Client: The target is an ArnR1-like winged helix-turn-helix domain-containing protein from unclassified Candidatus Bathyarchaeota.

Target sequence: MIEEKDPINSAVLVSKRSRLEIYLDVLQAIANGTSKATRIMYSANLSWKPLKETLTFLTEKGLIEVKKSRKSKRYYITPKGLRVLEYFKKLQEKIFSSS

Starting antibody Fv: VH: EVQLLESGPELVRLGASVKVSCKASGYTFTYSYMYWVKQSHGKSLEWIGYISPQTGYASYNQKFKGKATLTVDKSSSTAFMHLNSLTSEDSAVYYCARGDPYSDDGVSLRYWGQGTSVTVSS VL: DIVMTQAAPSVPVTPGESVSISCRSSKSLLLLPDEHELYWFLQRPGQSPQLLIYRASNRASGVPDRFSGSGSGTAFTLRISKVEAEDVGVYYCMQDLNPPVTFGGGTKLDVK

The two are predicted to dock like this:
């Protein structure tokens, strides 16, 4: 039963993630209120290039939106993005629920 | 019980502004997006935009950019829609509606306010 | 913008009969496996819209089982079996796949 991470398993999982896991980690970070790219990069444990690619993909799919200001870009999750995130969260719960 | 109570009917002059309120109760205000929808007499529904009460971020139908401004007041659990520079084309019933992506059914427009009639007179 | 079309502006029906209301989208509404972002609403005279069907085929809580939704891709149908007098009103389809959110023109159910 591995529903909660321990320190060792967390370190192993962070070393290699699927593309989907990366998309969901970024989407979750933005859903939690992280709106600046540098903060998202830290929260999702990404370097700049894969973060930029992920943000572009999520924006193109309408899962996040970008608001530009004179100072910065900020990223916000859309209702569509929340539905996608919740879908995979429920799927994960169904697959890994056990007594 | 989830309820959305909108402000009362408005009769306003051409070129003026109006602010419609939508007070939410029966759920945590910040958990749900608030949508705004316009219905001109005898016509279909038009989406104006939505606002996240959590972040204050608003997204608009391009048709309503510059016309409508969406805001929230967390302390009163109230969403607001401001319409500026009113013309006769703005005469309509305006609805607020609840989005809730975290509910079991995951629907965006499950609960609706009663509607606010705005009439623009010359 | 995704255009939502309800070809029939009204449909007359006698209580107890069944009726189908059609909706087409200009683009596929599929978002997730077997989940289309297509919604049906009923607006009774003088009332706010009421959600009937979400994601093409799921009845909203409290909606009688005489209401059912079907379809996929770009073509969707709302079916009402054994129509009752209280079913009078305008039925709207809506897509929530891509902004702007768009509604069909409505189909008035004229119950006699």

Consultant: All structures and binding effects here are computed predictions, with no experimental measurements behind them.

Client: Numbering sequentially along each chain, what happens on mutating heavy chain (HC) serine 103 to histidine?

Consultant: The variant ranks about the same, so the starting design remains the baseline. In CDR-H3, Ser103 only grazes target Lys90, and histidine only grazes target Glu86. HC Tyr102 replaces HC Pro101 against target Leu82, while light chain (LC) Glu35 leaves target Tyr87.

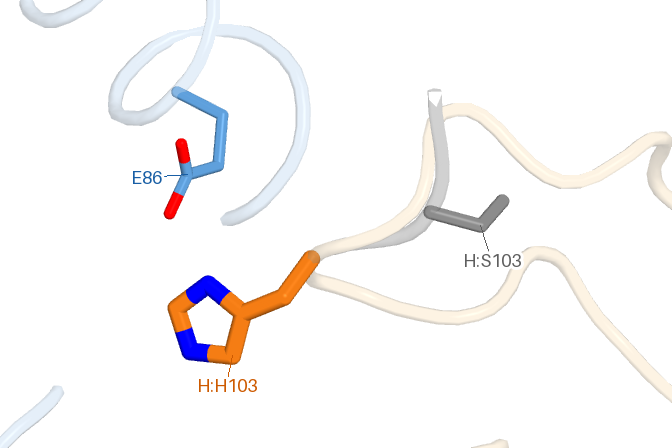
HC serine 103 to histidine near target Glu86, with the old side chain gray, the new one orange and the target blue. Throughout, dashed lines are the polar contacts of just the one model drawn; only those that persist from model to model count as bonds in the text.

Client: And HC tyrosine 35 to tryptophan?

Consultant: Predicted affinity falls sharply. This CDR-H1 tyrosine rests against target Pro79, and with tryptophan the antibody cannot be placed reliably. The larger ring may not fit there.

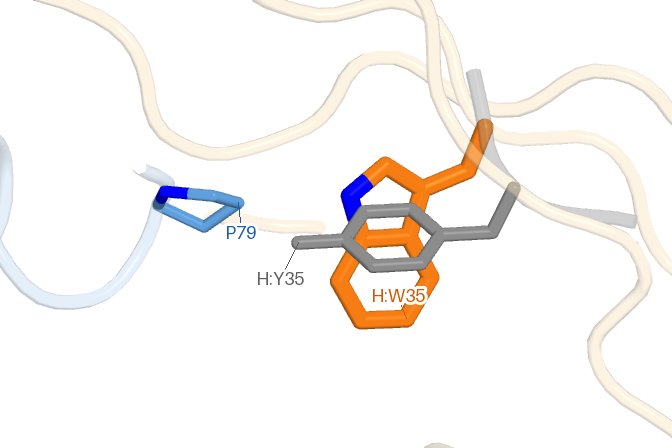
HC tyrosine 35 to tryptophan, with target Pro79.

Client: What about HC tyrosine 50 to asparagine with HC glycine 106 to glutamine?

Consultant: The pair is computed to be strongly unfavorable. In the baseline, Tyr50 in CDR-H2 lies against target Pro79, and Gly106 in CDR-H3 skims target Arg83. The variant has no dependable binding geometry. Either losing the ring or crowding the glycine site could be responsible.

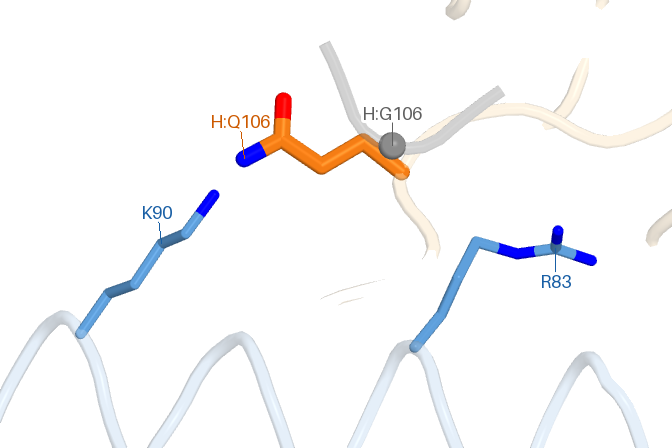
HC glycine 106 to glutamine, overlaid on the baseline pose, with target Arg83 and Lys90.

Client: LC leucine 97 to glycine?

Consultant: It ranks lower. Leu97 in CDR-L3 makes a backbone hydrogen bond to target Lys80. Glycine could make that bond too, so perhaps its flexibility unsettles the loop, but the variant's structure is too uncertain to tell.

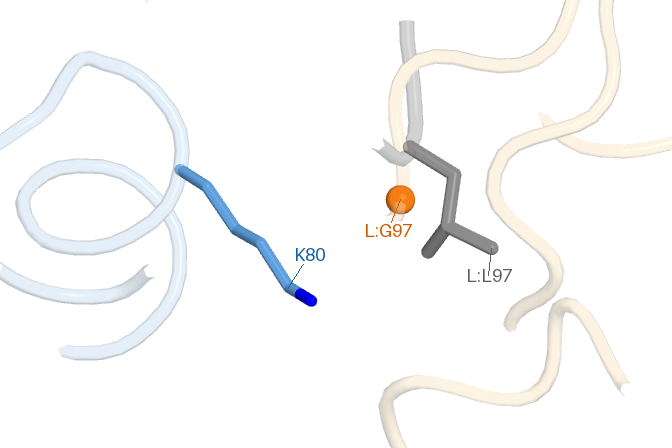
LC leucine 97 to glycine, with target Lys80.

Client: How does HC tyrosine 57 to histidine fare?

Consultant: Predicted affinity rises, and this becomes the baseline. Both rings at this CDR-H2 position hydrogen-bond to target Glu65 and sit against target Glu65, Lys67 and Tyr76. Elsewhere, HC Pro101 loses touch with target Leu82, and LC Glu35 with target Tyr87. These contacts do not explain the gain.

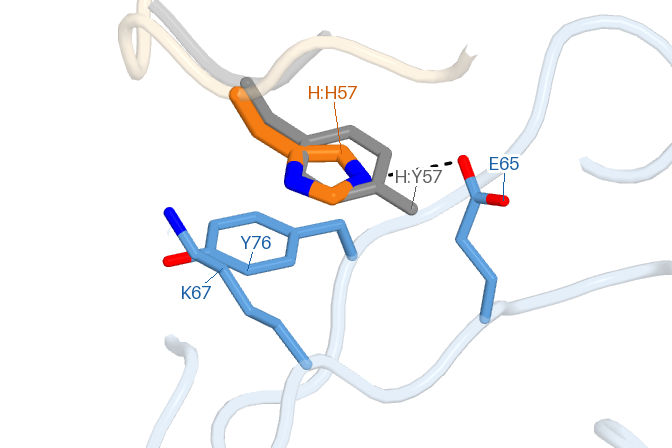
HC tyrosine 57 to histidine, with target Glu65, Lys67 and Tyr76.

Client: And LC arginine 55 to glutamine?

Consultant: The modelled interface deteriorates badly. Arg55 in CDR-L2 lies against target Arg83, so removing a like charge might look helpful, yet no convincing complex emerges. Arginines can stack their flat ends together, and glutamine may forfeit such a contact.

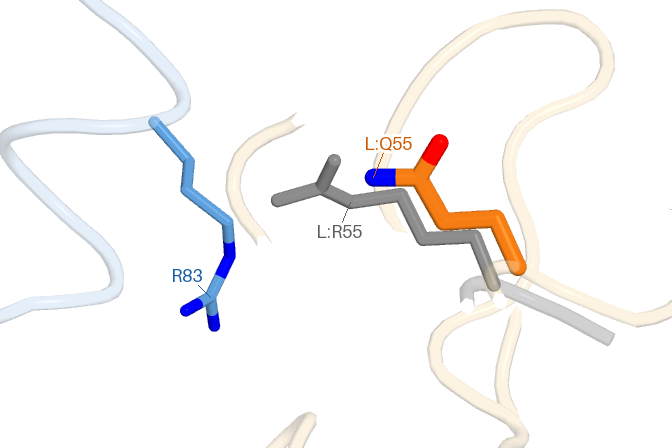
LC arginine 55 to glutamine, with target Arg83.

Client: What about HC tyrosine 35 to phenylalanine plus HC tyrosine 50 to tryptophan?

Consultant: Predicted affinity is essentially unchanged, and neither mutation is kept. Tyr35 only brushes target Pro79 in this baseline, whereas phenylalanine settles against it. Trp50 keeps the Pro79 contact and trades tyrosine's hydrogen bond to target Glu65 for packing against target Glu65 and Thr78. Those gains and losses may cancel.

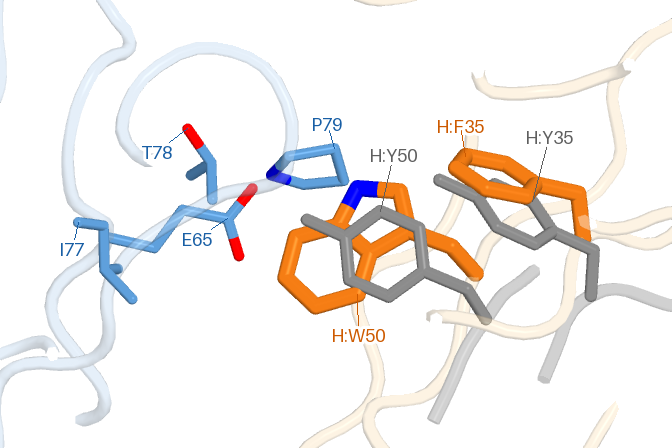
HC tyrosine 50 to tryptophan and tyrosine 35 to phenylalanine, with target Glu65, Thr78 and Pro79.

Client: HC glutamine 54 to histidine with LC arginine 55 to glutamate?

Consultant: This variant ranks far lower. HC Gln54 in CDR-H2 hardly reaches target Ala31 and Asn32, while LC Arg55 contacts target Arg83. Although glutamate offers Arg83 an opposite charge, no reliable arrangement results. The earlier glutamine variant makes losing Arg55 a plausible cause, though His54 could contribute.

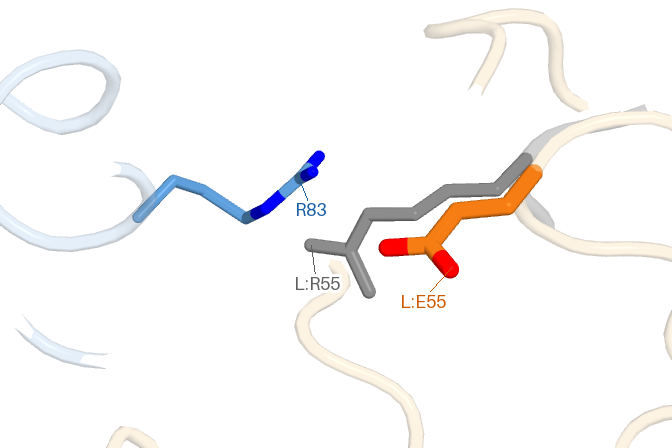
LC arginine 55 to glutamate, overlaid on the baseline pose, with target Arg83.

Client: How about HC tyrosine 50 to isoleucine and LC glutamate 35 to leucine?

Consultant: Together they are expected to hurt greatly. HC Tyr50 hydrogen-bonds to target Glu65 and touches target Pro79, while LC Glu35 in CDR-L1 forms a salt bridge with target Arg83. The variant's placement is uncertain, but hydrocarbon side chains can supply neither polar interaction, which may explain the drop.

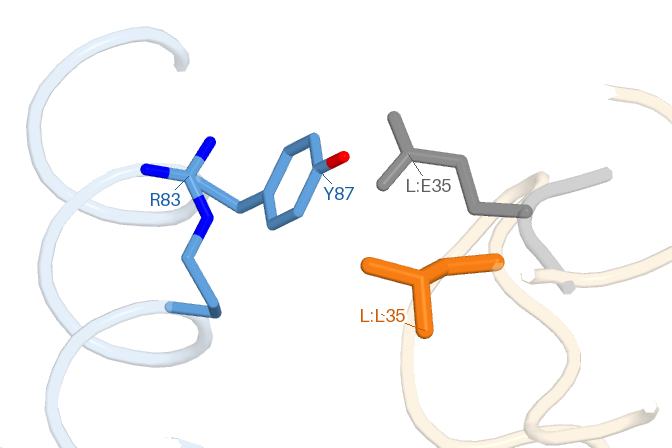
LC glutamate 35 to leucine, with target Arg83 and Tyr87.

Client: LC leucine 32 to phenylalanine?

Consultant: It ranks about level, so leucine stays. Leu32 in CDR-L1 touches target Tyr87, and phenylalanine also reaches target Arg83 and Val84. HC Asp104 gains a salt bridge to target Lys90. However, LC Leu31 leaves target Lys80 and Val84, and LC Pro33 leaves Tyr87, so the ring seems mainly to redistribute contact.

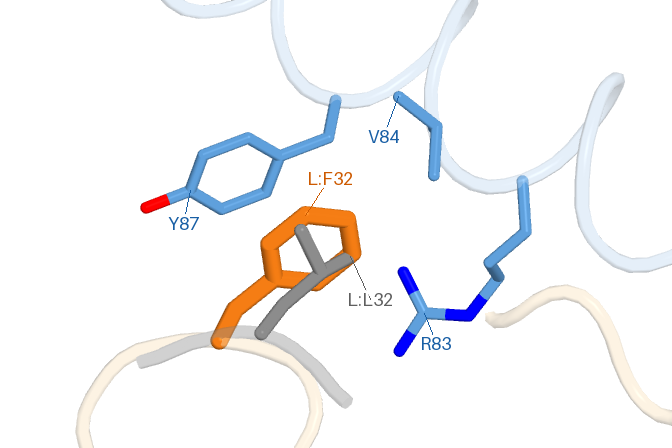
LC leucine 32 to phenylalanine, with target Arg83, Val84 and Tyr87.

Client: And HC histidine 57 to valine with LC leucine 32 to methionine?

Consultant: Predicted affinity falls steeply, leaving no trustworthy model of the complex. Valine cannot reproduce histidine's hydrogen bond to target Glu65 or its flat surface against target Tyr76. Methionine may also alter leucine's fit against target Tyr87, and the effects cannot be separated.

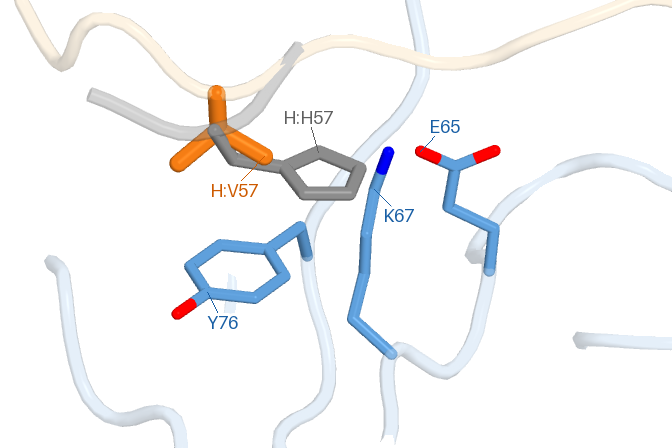
HC histidine 57 to valine, with target Glu65, Lys67 and Tyr76.

Client: What of HC histidine 57 to lysine with LC arginine 55 to glutamate?

Consultant: That combination is computed to be highly unfavorable. The new charges look complementary to target Glu65 and Arg83, respectively, but the antibody finds no well-defined position. Charge matching may not replace the packing of histidine and arginine, and losing Arg55 could be enough by itself.

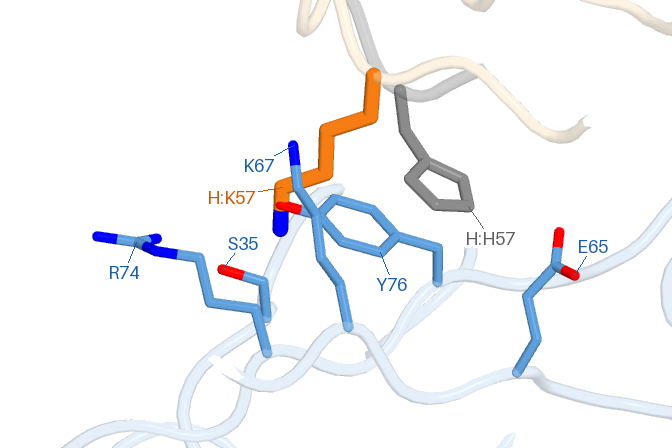
HC histidine 57 to lysine, overlaid on the baseline pose, with target Glu65, Lys67 and Tyr76.

Client: HC tyrosine 33 to phenylalanine with HC serine 103 to leucine?

Consultant: The modelled interface improves, and both mutations join the baseline. Tyr33 in CDR-H1 hydrogen-bonds to the backbone of target Ile77 and contacts target Pro79 and Leu82. Phenylalanine gives up that bond and nestles against target Ile77, Thr78 and Pro79. LC Glu35 also regains target Tyr87. Better ring packing may be the reason, since neither residue at 103 makes lasting target contact, but an indirect effect of leucine remains possible.

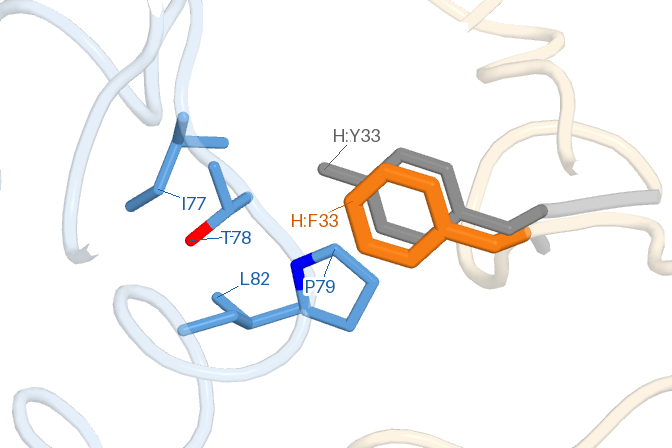
HC tyrosine 33 to phenylalanine, with target Ile77, Thr78, Pro79 and Leu82.

Client: How does HC tyrosine 50 to glutamine fare?

Consultant: It ranks much lower, and its binding mode is unresolved. Glutamine could in principle hydrogen-bond to target Glu65 as tyrosine does, but it has no ring to lay against target Pro79. Alongside the asparagine, isoleucine and tryptophan variants, this suggests the site needs an aromatic residue.

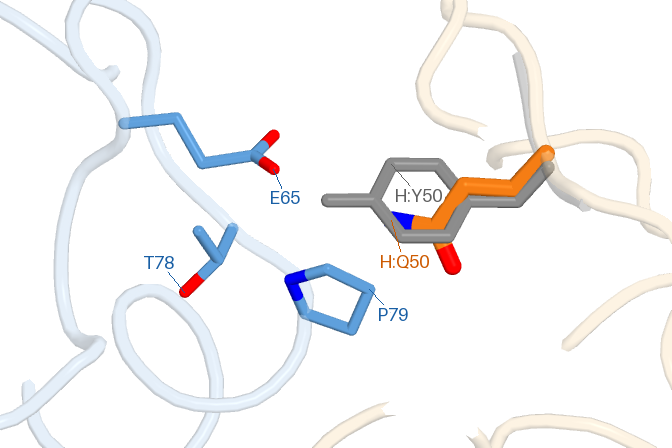
HC tyrosine 50 to glutamine, overlaid on the baseline pose, with target Glu65, Thr78 and Pro79.

Client: What about HC phenylalanine 33 to tyrosine with HC glutamine 54 to glutamate?

Consultant: They are expected to hurt considerably. Tyr33 recovers its bond to the target Ile77 backbone and lies against target Pro79 and Leu82. Gln54 hydrogen-bonds to the backbone of target Ala31 in this baseline, whereas glutamate makes no stable contact, perhaps because it lacks the amide donor. Either mutation may contribute.

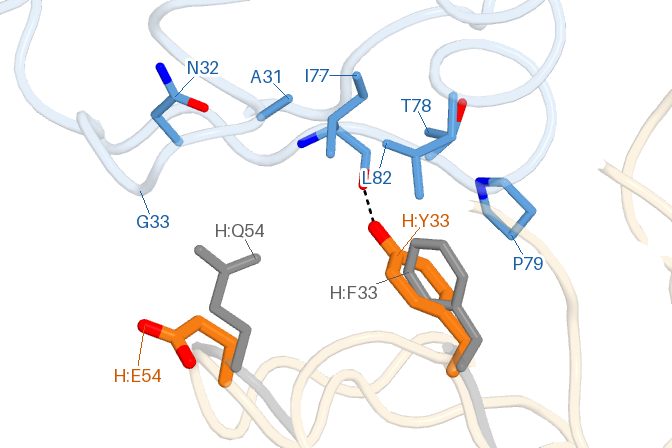
HC phenylalanine 33 to tyrosine and glutamine 54 to glutamate, with target Ala31, Ile77, Pro79 and Leu82.

Client: And HC threonine 30 to lysine with LC proline 99 to lysine?

Consultant: Predicted affinity rises, and both are carried forward. LC Pro99 in CDR-L3 has no persistent target contact, but lysine forms a salt bridge with target Glu65. HC position 30 in CDR-H1 makes no consistent contact before or after. The bridge is the likelier explanation, although no variant isolates it.

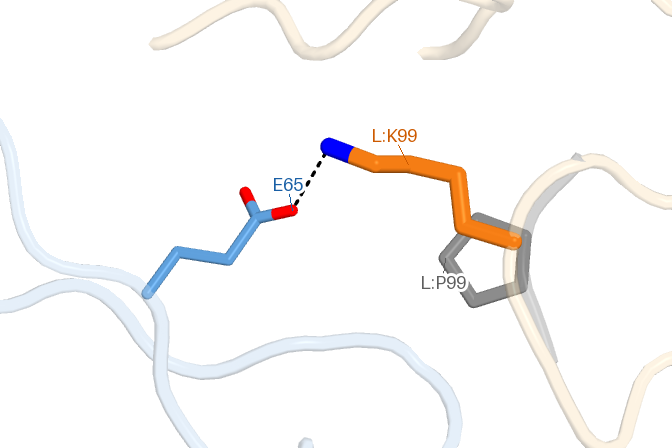
LC proline 99 to lysine, with target Glu65.

Client: Which design is best overall?

Consultant: The one carrying HC Lys30, Phe33, His57 and Leu103 with LC Lys99. It ranks far higher than the start, with moderate confidence in its predicted interface.

Final design: VH: EVQLLESGPELVRLGASVKVSCKASGYTFKYSFMYWVKQSHGKSLEWIGYISPQTGHASYNQKFKGKATLTVDKSSSTAFMHLNSLTSEDSAVYYCARGDPYLDDGVSLRYWGQGTSVTVSS VL: DIVMTQAAPSVPVTPGESVSISCRSSKSLLLLPDEHELYWFLQRPGQSPQLLIYRASNRASGVPDRFSGSGSGTAFTLRISKVEAEDVGVYYCMQDLNKPVTFGGGTKLDVK

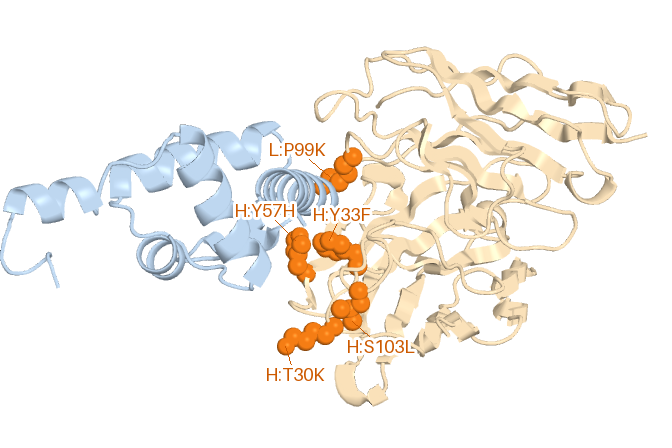
The final complex, with the target pale blue, the binder pale orange and the mutated side chains as orange spheres.

Client: So what does this target want from a binder?

Consultant: The predictions favor aromatic rings at HC 33, 35 and 50 around target Pro79. They favor polar partners for target Glu65: hydrogen bonds from HC Tyr50, His57 and Ser59, and a positive charge at LC 99. His57 also provides a ring against target Tyr76.

Along the target helix, hydrophobic LC Leu31, Leu32 and Pro33 cover target Val84 and Tyr87, while LC Leu97 and Asn98 hydrogen-bond to target Lys80. Acidic HC Asp100, LC Glu37 and LC Asp96 pair with target Arg83, yet nearby LC Arg55 is best retained despite its charge.

The predictions argue against tryptophan at HC 35, nonaromatic residues at HC 50 and glycine at LC 97. On weaker evidence from paired mutations, they also discourage replacing HC Gln54, HC His57 or LC Glu35.